Substitutions in a minibinder against a glutaredoxin domain

A loop tyrosine, just ahead of a Cys-Pro-Phe-Cys motif, was the landmark of this site on a eukaryotic glutaredoxin domain-containing protein. Several side chains of a 75-residue helical minibinder gathered around it. Every structure and binding outcome described here was computed, and none was measured.

Target: MALQKAKDIVSTNPVVVFSKSYCPFCVDVKQLLQQLGASFKAIELDKESDGSDIQAALAEWTGQRTVPNVFIGGKHIGGCDSTMALHKEGKLVPLLTEAGAITKSSV

Starting binder: GPSEESEAEKIRRVRRIFKEMKEYAMELKKKGLKPSEKEVKKEFRKIVKRYKGFSEDDVEEILEWGLRMYRRIMQ

A model of the two together, with the target as the first chain:
């Protein structure tokens, strides 16, 4: 049930950040995405009644037990370090654009 | 209990925890000390345990975040 819920969230949103409201690395990821003009769905697991079940399902599914846990275009990206590394390598914006999370404003 | 005030307090507690963890790591680096991550985690746990409002699972996750920060500082 929690695993299918996590998969449904990931499949229906271009960008998903599984998060906790008190997590500084989650804030960093969300701020980067906001700065890049990306649309994203943040799921604050500390505010969900089934948040710990969802987090356990994510760990089983992806091997990552911690938040932030980031998905772009249905693909598991990783945490804060992985997301920042993709950005530094110039790969994050193309992934966001391909997923439809960044819209072009100049044409 | 009041959930929104409690959330803001939890955010502030985590920020203070990270400030203390960072200070500990910077002191080690300044002194040229490099204890094992097991020893660092034990000291970080002492820091986290001075604060309330965290489950055992929360504590372990905060410690993983702290160790990630520690590795970045010490490299």
């Amino acid at each position: 049930m929690a695993l299918q819920k996590a998969k449904d969230i990931v499949s229906t949103n271009p960008v998903v950040v599984f998060s906790k409201s008190y997590c500084p690395f989650c804030v960093d990821v969300k701020q980067l995405l906001q700065q890049l003009g990306a649309s994203f769905k943040a799921i604050e697991l500390d505010k969900e009644s089934d948040g710990s079940d969802i987090q356990a399902a994510l760990a089983e599914w992806t091997g990552q037990r911690t938040v932030p846990n980031v998905f772009i275009g249905g693909k598991h990206i990783g945490g804060c370090d992985s997301t920042m590394a993709l950005h530094k390598e110039g790969k994050l914006v193309p992934l966001l654009t391909e997923a439809g999370a960044i819209t072009k404003s100049s044409v | 209990g009041p959930s929104e005030e409690s959330e803001a307090e939890k955010i502030r507690r985590v920020r203070r925890i990270f400030k203390e963890m960072k200070e500990y790591a910077m002191e080690l680096k300044k002194k040229g000390l490099k204890p094992s991550e097991k020893e660092v985690k034990k000291e970080f746990r002492k820091i986290v345990k001075r604060y309330k409002g965290f489950s055992e699972d929360d504590v372990e996750e905060i410690l993983e975040w702290g160790l990630r920060m520690y590795r970045r500082i010490m490299q």

That tyrosine was target Tyr22, and the binder met it with Lys10, Ile11 and Val14 from helix 1 and Asp58 and Trp65 from helix 3. Beside them, binder Phe18 lay against target Pro24 and Phe25. A script chose the substitutions, and each mutant was built on and compared with the baseline, meaning the best design up to that point.

Let's talk about E61I. Binder Glu61, in helix 3, formed a salt bridge with target Lys20, rested against Thr66, and hydrogen-bonded to Gln55 and the backbone of Val67. The substitution was predicted to hurt binding. No reliable pose emerged, but isoleucine could have supplied neither the charge nor the hydrogen bond acceptors.

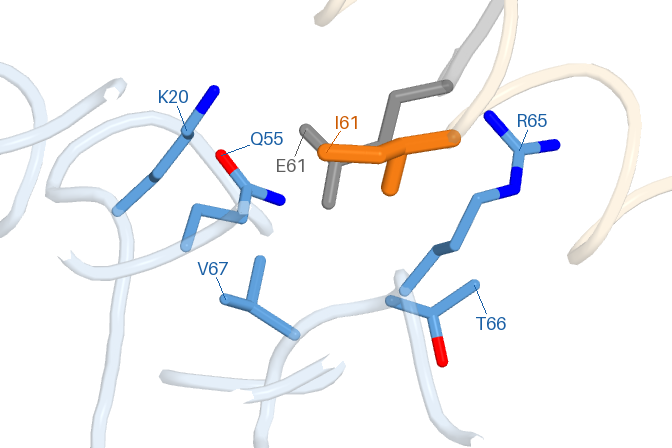
E61I beside target Lys20, Gln55, Thr66 and Val67, with the old side chain gray, the new one orange and target residues blue. Here and below, any dashes link polar atoms that lie close in one sampled model; some don't hold up in repeat predictions, and the text doesn't count them.

E61F put an aromatic ring in place of the same carboxylate, the partner of target Lys20 and Gln55. Per the model, it probably impaired recognition of the target. The binder could not be placed with confidence, and a larger nonpolar surface apparently did not make up for the polar bonds.

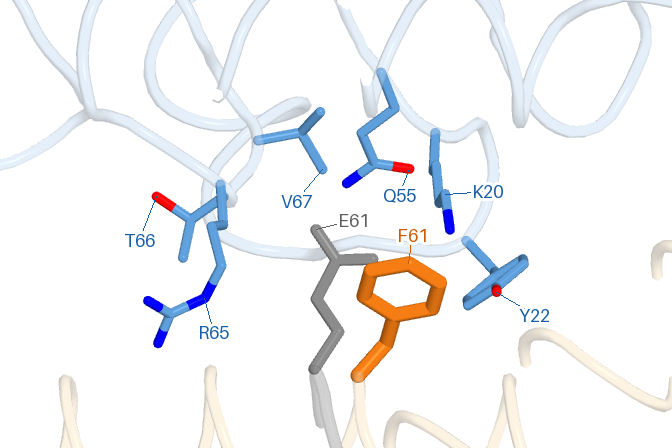
E61F with target Lys20, Tyr22, Gln55 and Val67.

V14I enlarged a helix 1 valine that touched target Tyr22 and Pro24. From the prediction, one would have expected this mutant to bind more weakly than the baseline. Ile14 kept the tyrosine contact but lost the proline, which suggested that the extra carbon fitted poorly between the two rings.

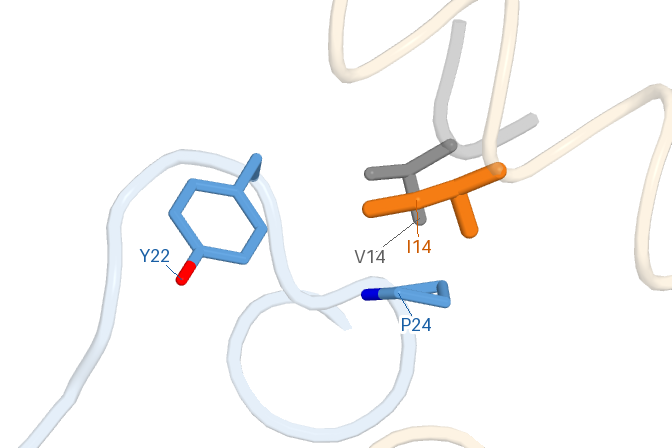
V14I next to target Tyr22 and Pro24.

E61H exchanged the glutamate facing target Lys20, Gln55 and Val67 for histidine. As modelled, the mutant probably bound worse, and its pose was uncertain. Histidine could form hydrogen bonds, but its mostly neutral ring was presumably a poor stand-in for a carboxylate next to a lysine.

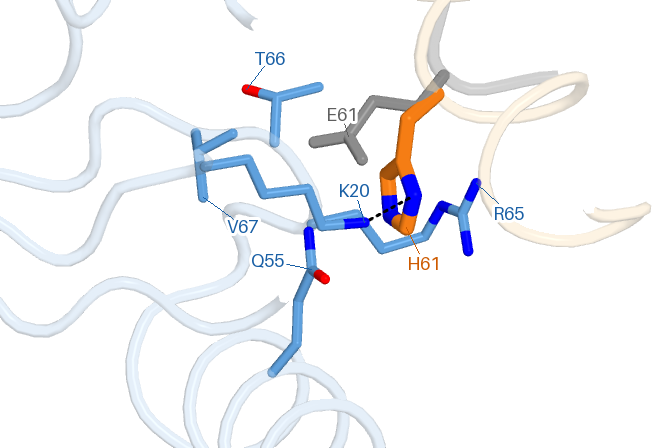
E61H among target Lys20, Gln55, Thr66 and Val67.

E64R reversed the charge of a helix 3 glutamate that only grazed target Thr66. In simulations of the complex, this mutant was predicted to bind less favorably than the baseline. Arg64 actually made fuller contact with that threonine, so the cost may have come from bringing a positive charge near target Arg65.

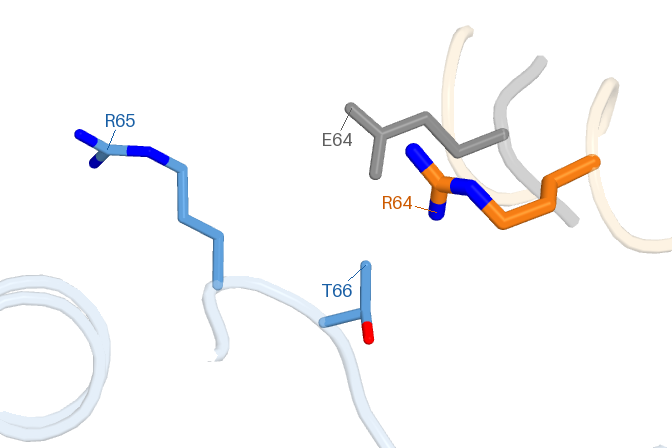
E64R near target Arg65 and Thr66.

E7S, V14D and E61N came together. In helix 1, Glu7 had paired with target Lys47 and Val14 had touched target Tyr22 and Pro24, while Glu61 held the polar network around target Lys20. The combination was expected to weaken binding greatly, and it gave no dependable pose. Removing salt bridges while putting a charge on a nonpolar patch seemed a likely cause, though no single substitution could be blamed.

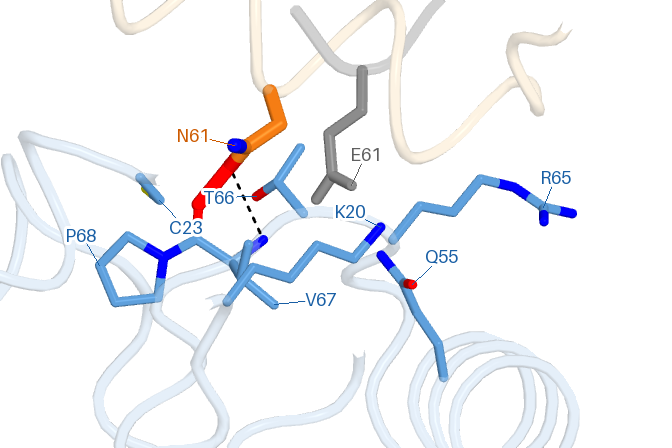
E61N, one substitution of the three, with target Lys20, Gln55, Thr66 and Val67.

Then consider E61S, which shortened the side chain reaching target Lys20, Gln55 and the Val67 backbone. It hurt predicted binding and left the pose unresolved. Serine was polar, but it was uncharged and probably too short to span those partners.

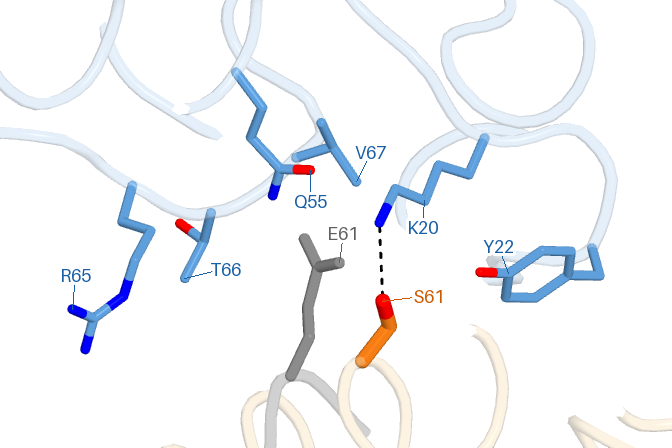
E61S with target Lys20, Tyr22, Gln55 and Val67.

E64D trimmed a methylene from the binder glutamate at the edge of target Thr66. Per the model, recognition probably stayed intact. Asp64 settled against the threonine, while binder Arg68 stopped packing against target Asp81. Keeping the negative charge may have made the change tolerable, but without a gain the starting design remained the baseline.

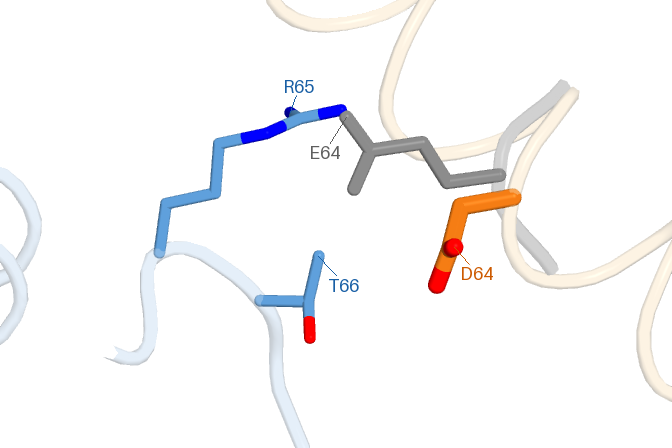
E64D beside target Arg65 and Thr66.

R72M removed an arginine, late in helix 3, that formed a salt bridge with target Asp81. One would have expected the modelled mutant to bind more tightly, and it became the baseline. Met72 had no consistent target contact, so the contacts did not explain the gain. Binder Arg68 also paired with that aspartate, which perhaps made Arg72 dispensable.

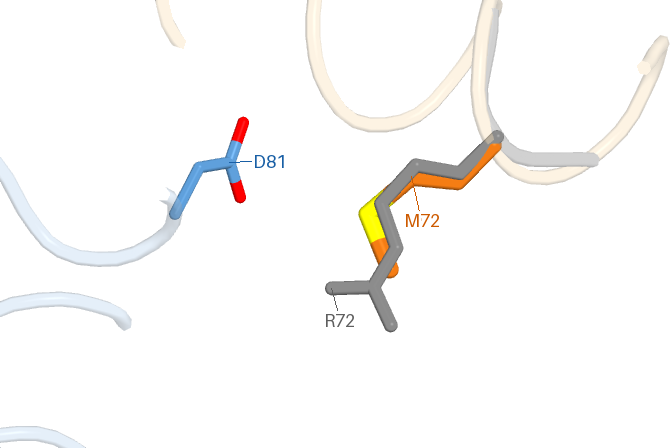
R72M with target Asp81.

The next mutant combined E7I, D58E and M69L. Binder Glu7 had a salt bridge to target Lys47, binder Asp58 had one to target Lys20 plus a hydrogen bond to Tyr22, and binder Met69 had no regular partner. By the computation it probably bound better, and all three were carried forward with R72M. Ile7 leaned on target Lys47, Glu58 only brushed target Lys20 and Tyr22, and Leu69 just reached target Phe25. Isoleucine may have suited the lysine's hydrocarbon stem, but the credit could not be divided.

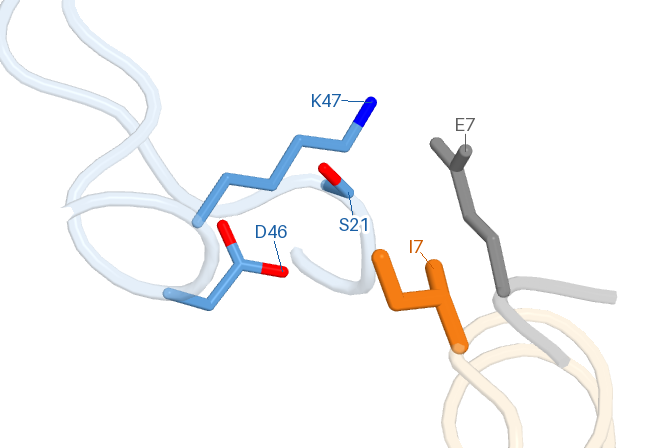
E7I near target Ser21, Asp46 and Lys47.

R12I changed a helix 1 arginine that made no lasting contact with the target. In simulations, the mutant was computed to bind about as favorably as the baseline, and it was not kept. Ile12 found no partner either, as seemed reasonable for a position outside the interface.

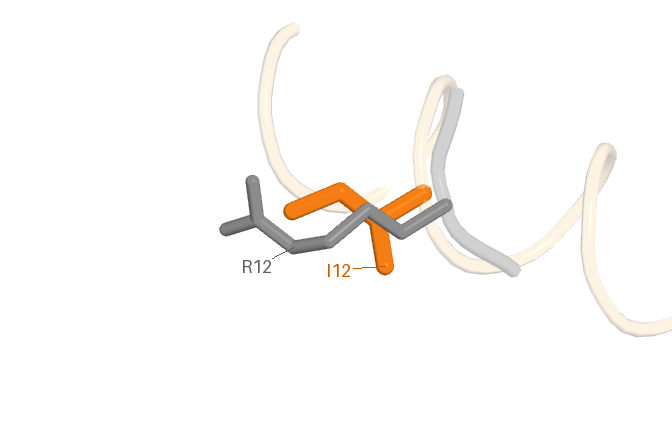
R12I, with no target residue near enough to draw.

I7E, K10R and W65L were made at once. Binder Ile7 had touched target Lys47, and binder Lys10 had lain along target Tyr22. Trp65 had covered target Tyr22, Cys23 and Phe25 while hydrogen-bonding to the Val67 backbone. The set was expected to weaken binding severely, and no trustworthy pose was found. Leucine lacked both the broad face and the NH of the indole, making W65L the natural suspect, although it was not tested alone.

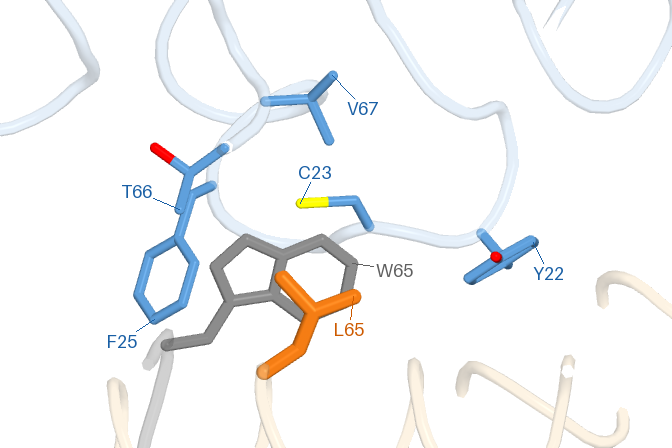
W65L among target Tyr22, Cys23, Phe25 and Val67.

Let's turn to E61W, which placed the bulkiest side chain where glutamate had engaged target Lys20, Gln55, Thr66 and Val67. It was predicted to hurt binding badly. Trp61 pressed against target Lys20, Tyr22, Cys23 and Val67, and the binder shifted. Its Ile7 gained target Ser21, and its Arg15 met target Pro24 and formed a salt bridge with Asp28. However, binder Phe18 left target Pro24, and binder Trp65 left target Tyr22 and Cys23. The new ring seemed to have displaced better interactions than it created.

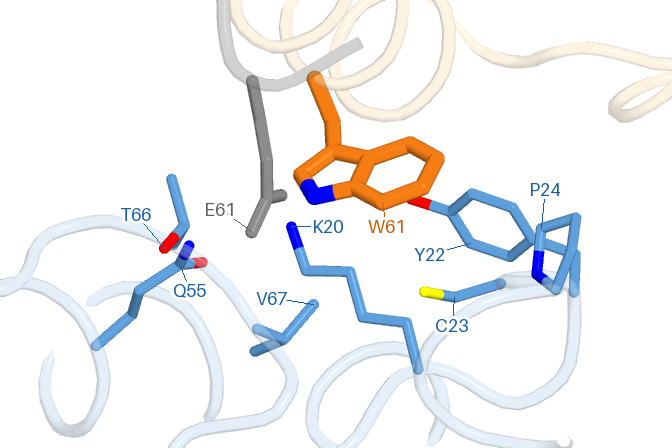
E61W with target Lys20, Tyr22, Cys23 and Val67.

E64N put a neutral amide in place of the glutamate that skimmed target Thr66. Per the model, it probably impaired recognition by a wide margin. Asn64 held no stable contact, binder Glu61 came away from target Thr66, and both Glu61 and Trp65 lost their hydrogen bonds to the target's Val67 backbone. Since the similarly sized aspartate had been tolerated and arginine had not, a negative charge here may have helped seat helix 3.

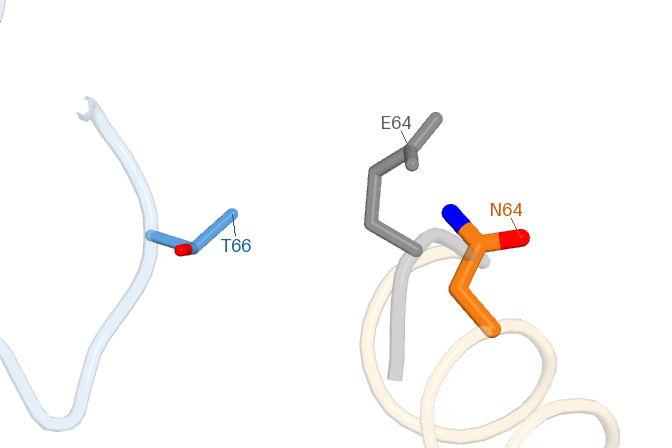
E64N next to target Thr66.

K10Q, E61K and R68K altered the binder's contacts with target Tyr22, the Lys20 region and Asp81, respectively. On the computed result, one would have expected weaker binding than the baseline's. The binder took a different pose, with Lys61 against target Tyr22 and salt-bridged to target Asp46. Gln10 scarcely reached the tyrosine, and Lys68 had no steady partner. Repulsion between Lys61 and target Lys20 may have encouraged the move, though the other substitutions could have contributed.

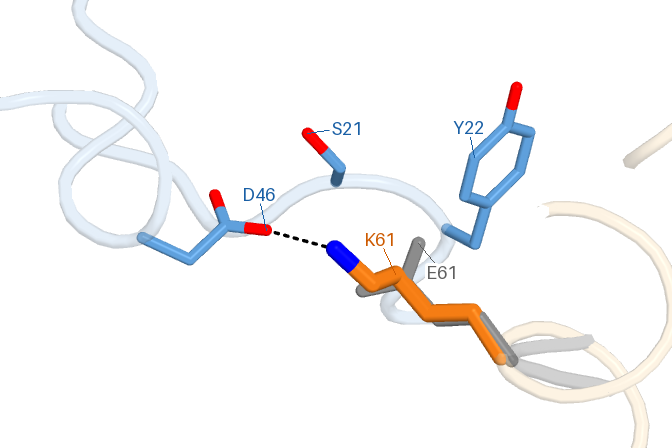
E61K near target Ser21, Tyr22 and Asp46, with the old binder overlaid on the new pose.

V14I was then tried on the updated baseline, where the valine still touched target Tyr22 and Pro24. In the model, this mutant probably bound far worse. Ile14 again held only the tyrosine, and binder Ile7 lost target Lys47 while binder Arg68 gained target Cys80. Changes at both ends of the interface suggested that a little extra bulk had tilted the binder.

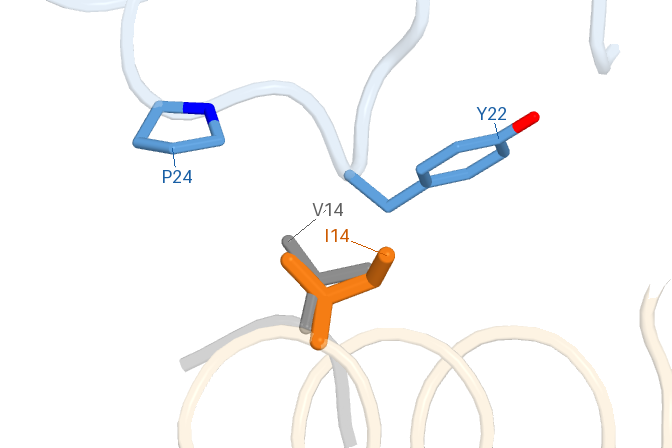
V14I in the updated binder, with target Tyr22 and Pro24.

F18N, E61L and E64N replaced the binder's ring on target Pro24 and Phe25, its carboxylate at target Lys20 and Gln55, and its light contact with target Thr66. Together they were expected to weaken binding sharply. In the different pose that resulted, Asn18 touched only target Pro24, Leu61 lay on target Tyr22, and Asn64 had no persistent contact. Aromatic packing and polar anchoring were lost together, and either loss could have mattered.

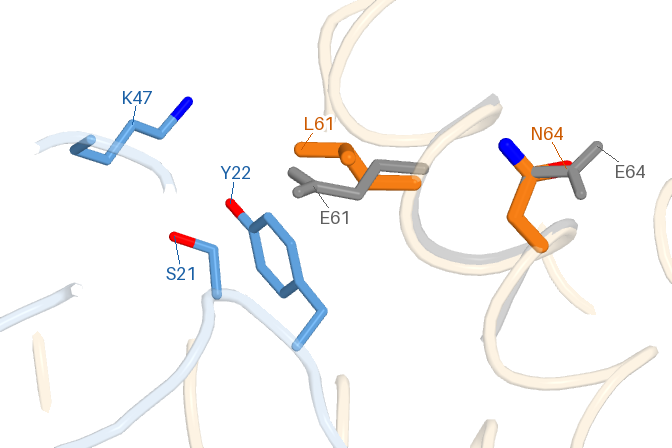
E61L and E64N with target Ser21, Tyr22 and Lys47, the old binder superimposed on the new pose.

R68Y replaced the helix 3 arginine that lay against target Asp81 and formed a salt bridge with it. In simulations, the mutant was predicted to bind more favorably than the baseline, and it was kept. Tyr68 contacted target Phe25, Cys80 and Asp81. Covering that partly nonpolar patch with a ring was plausibly worth more than a charge pair competing with water.

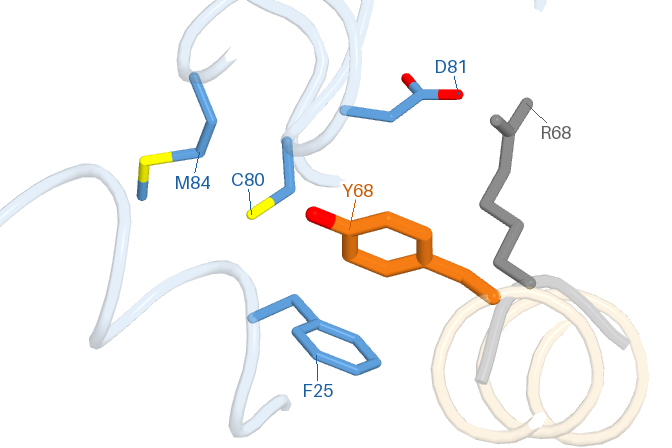
R68Y among target Phe25, Cys80, Asp81 and Met84.

That mutant was the best design overall. It carried E7I, D58E, R68Y, M69L and R72M, and was predicted to bind far better than the starting binder. In its confidently modelled interface, binder Met72 also rested on target Phe25, and binder Glu64 on target Thr66.

Final binder: GPSEESIAEKIRRVRRIFKEMKEYAMELKKKGLKPSEKEVKKEFRKIVKRYKGFSEDEVEEILEWGLYLYRMIMQ

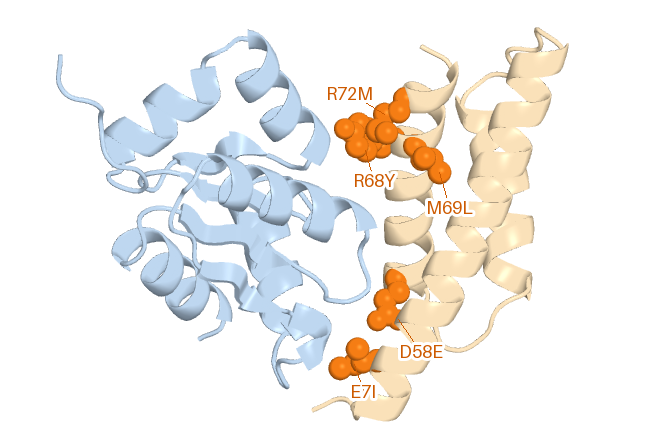
The final complex, with the target pale blue, the binder pale orange and side chains that differ from the start as orange spheres.

Above all, the predictions favored glutamate at binder position 61, serving target Lys20, Gln55 and the Val67 backbone at once. Every mutant that replaced it fared worse. They also favored an acidic residue at binder position 64, and valine over isoleucine at 14, against target Tyr22 and Pro24. Binder Trp65, Phe18, Lys10 and Ile11 completed the packing around the target's Tyr22 to Phe25 stretch, although none was tested alone.

Toward the edges, the predictions preferred uncharged side chains to some of the original salt bridges: tyrosine at binder position 68 and methionine at 72 near target Phe25 and, less certainly, isoleucine at 7 against target Lys47. The changes to avoid were removing the binder's negative charge at 61 or 64, adding bulk at 14 and, probably, giving up the aromatic rings at 18 and 65.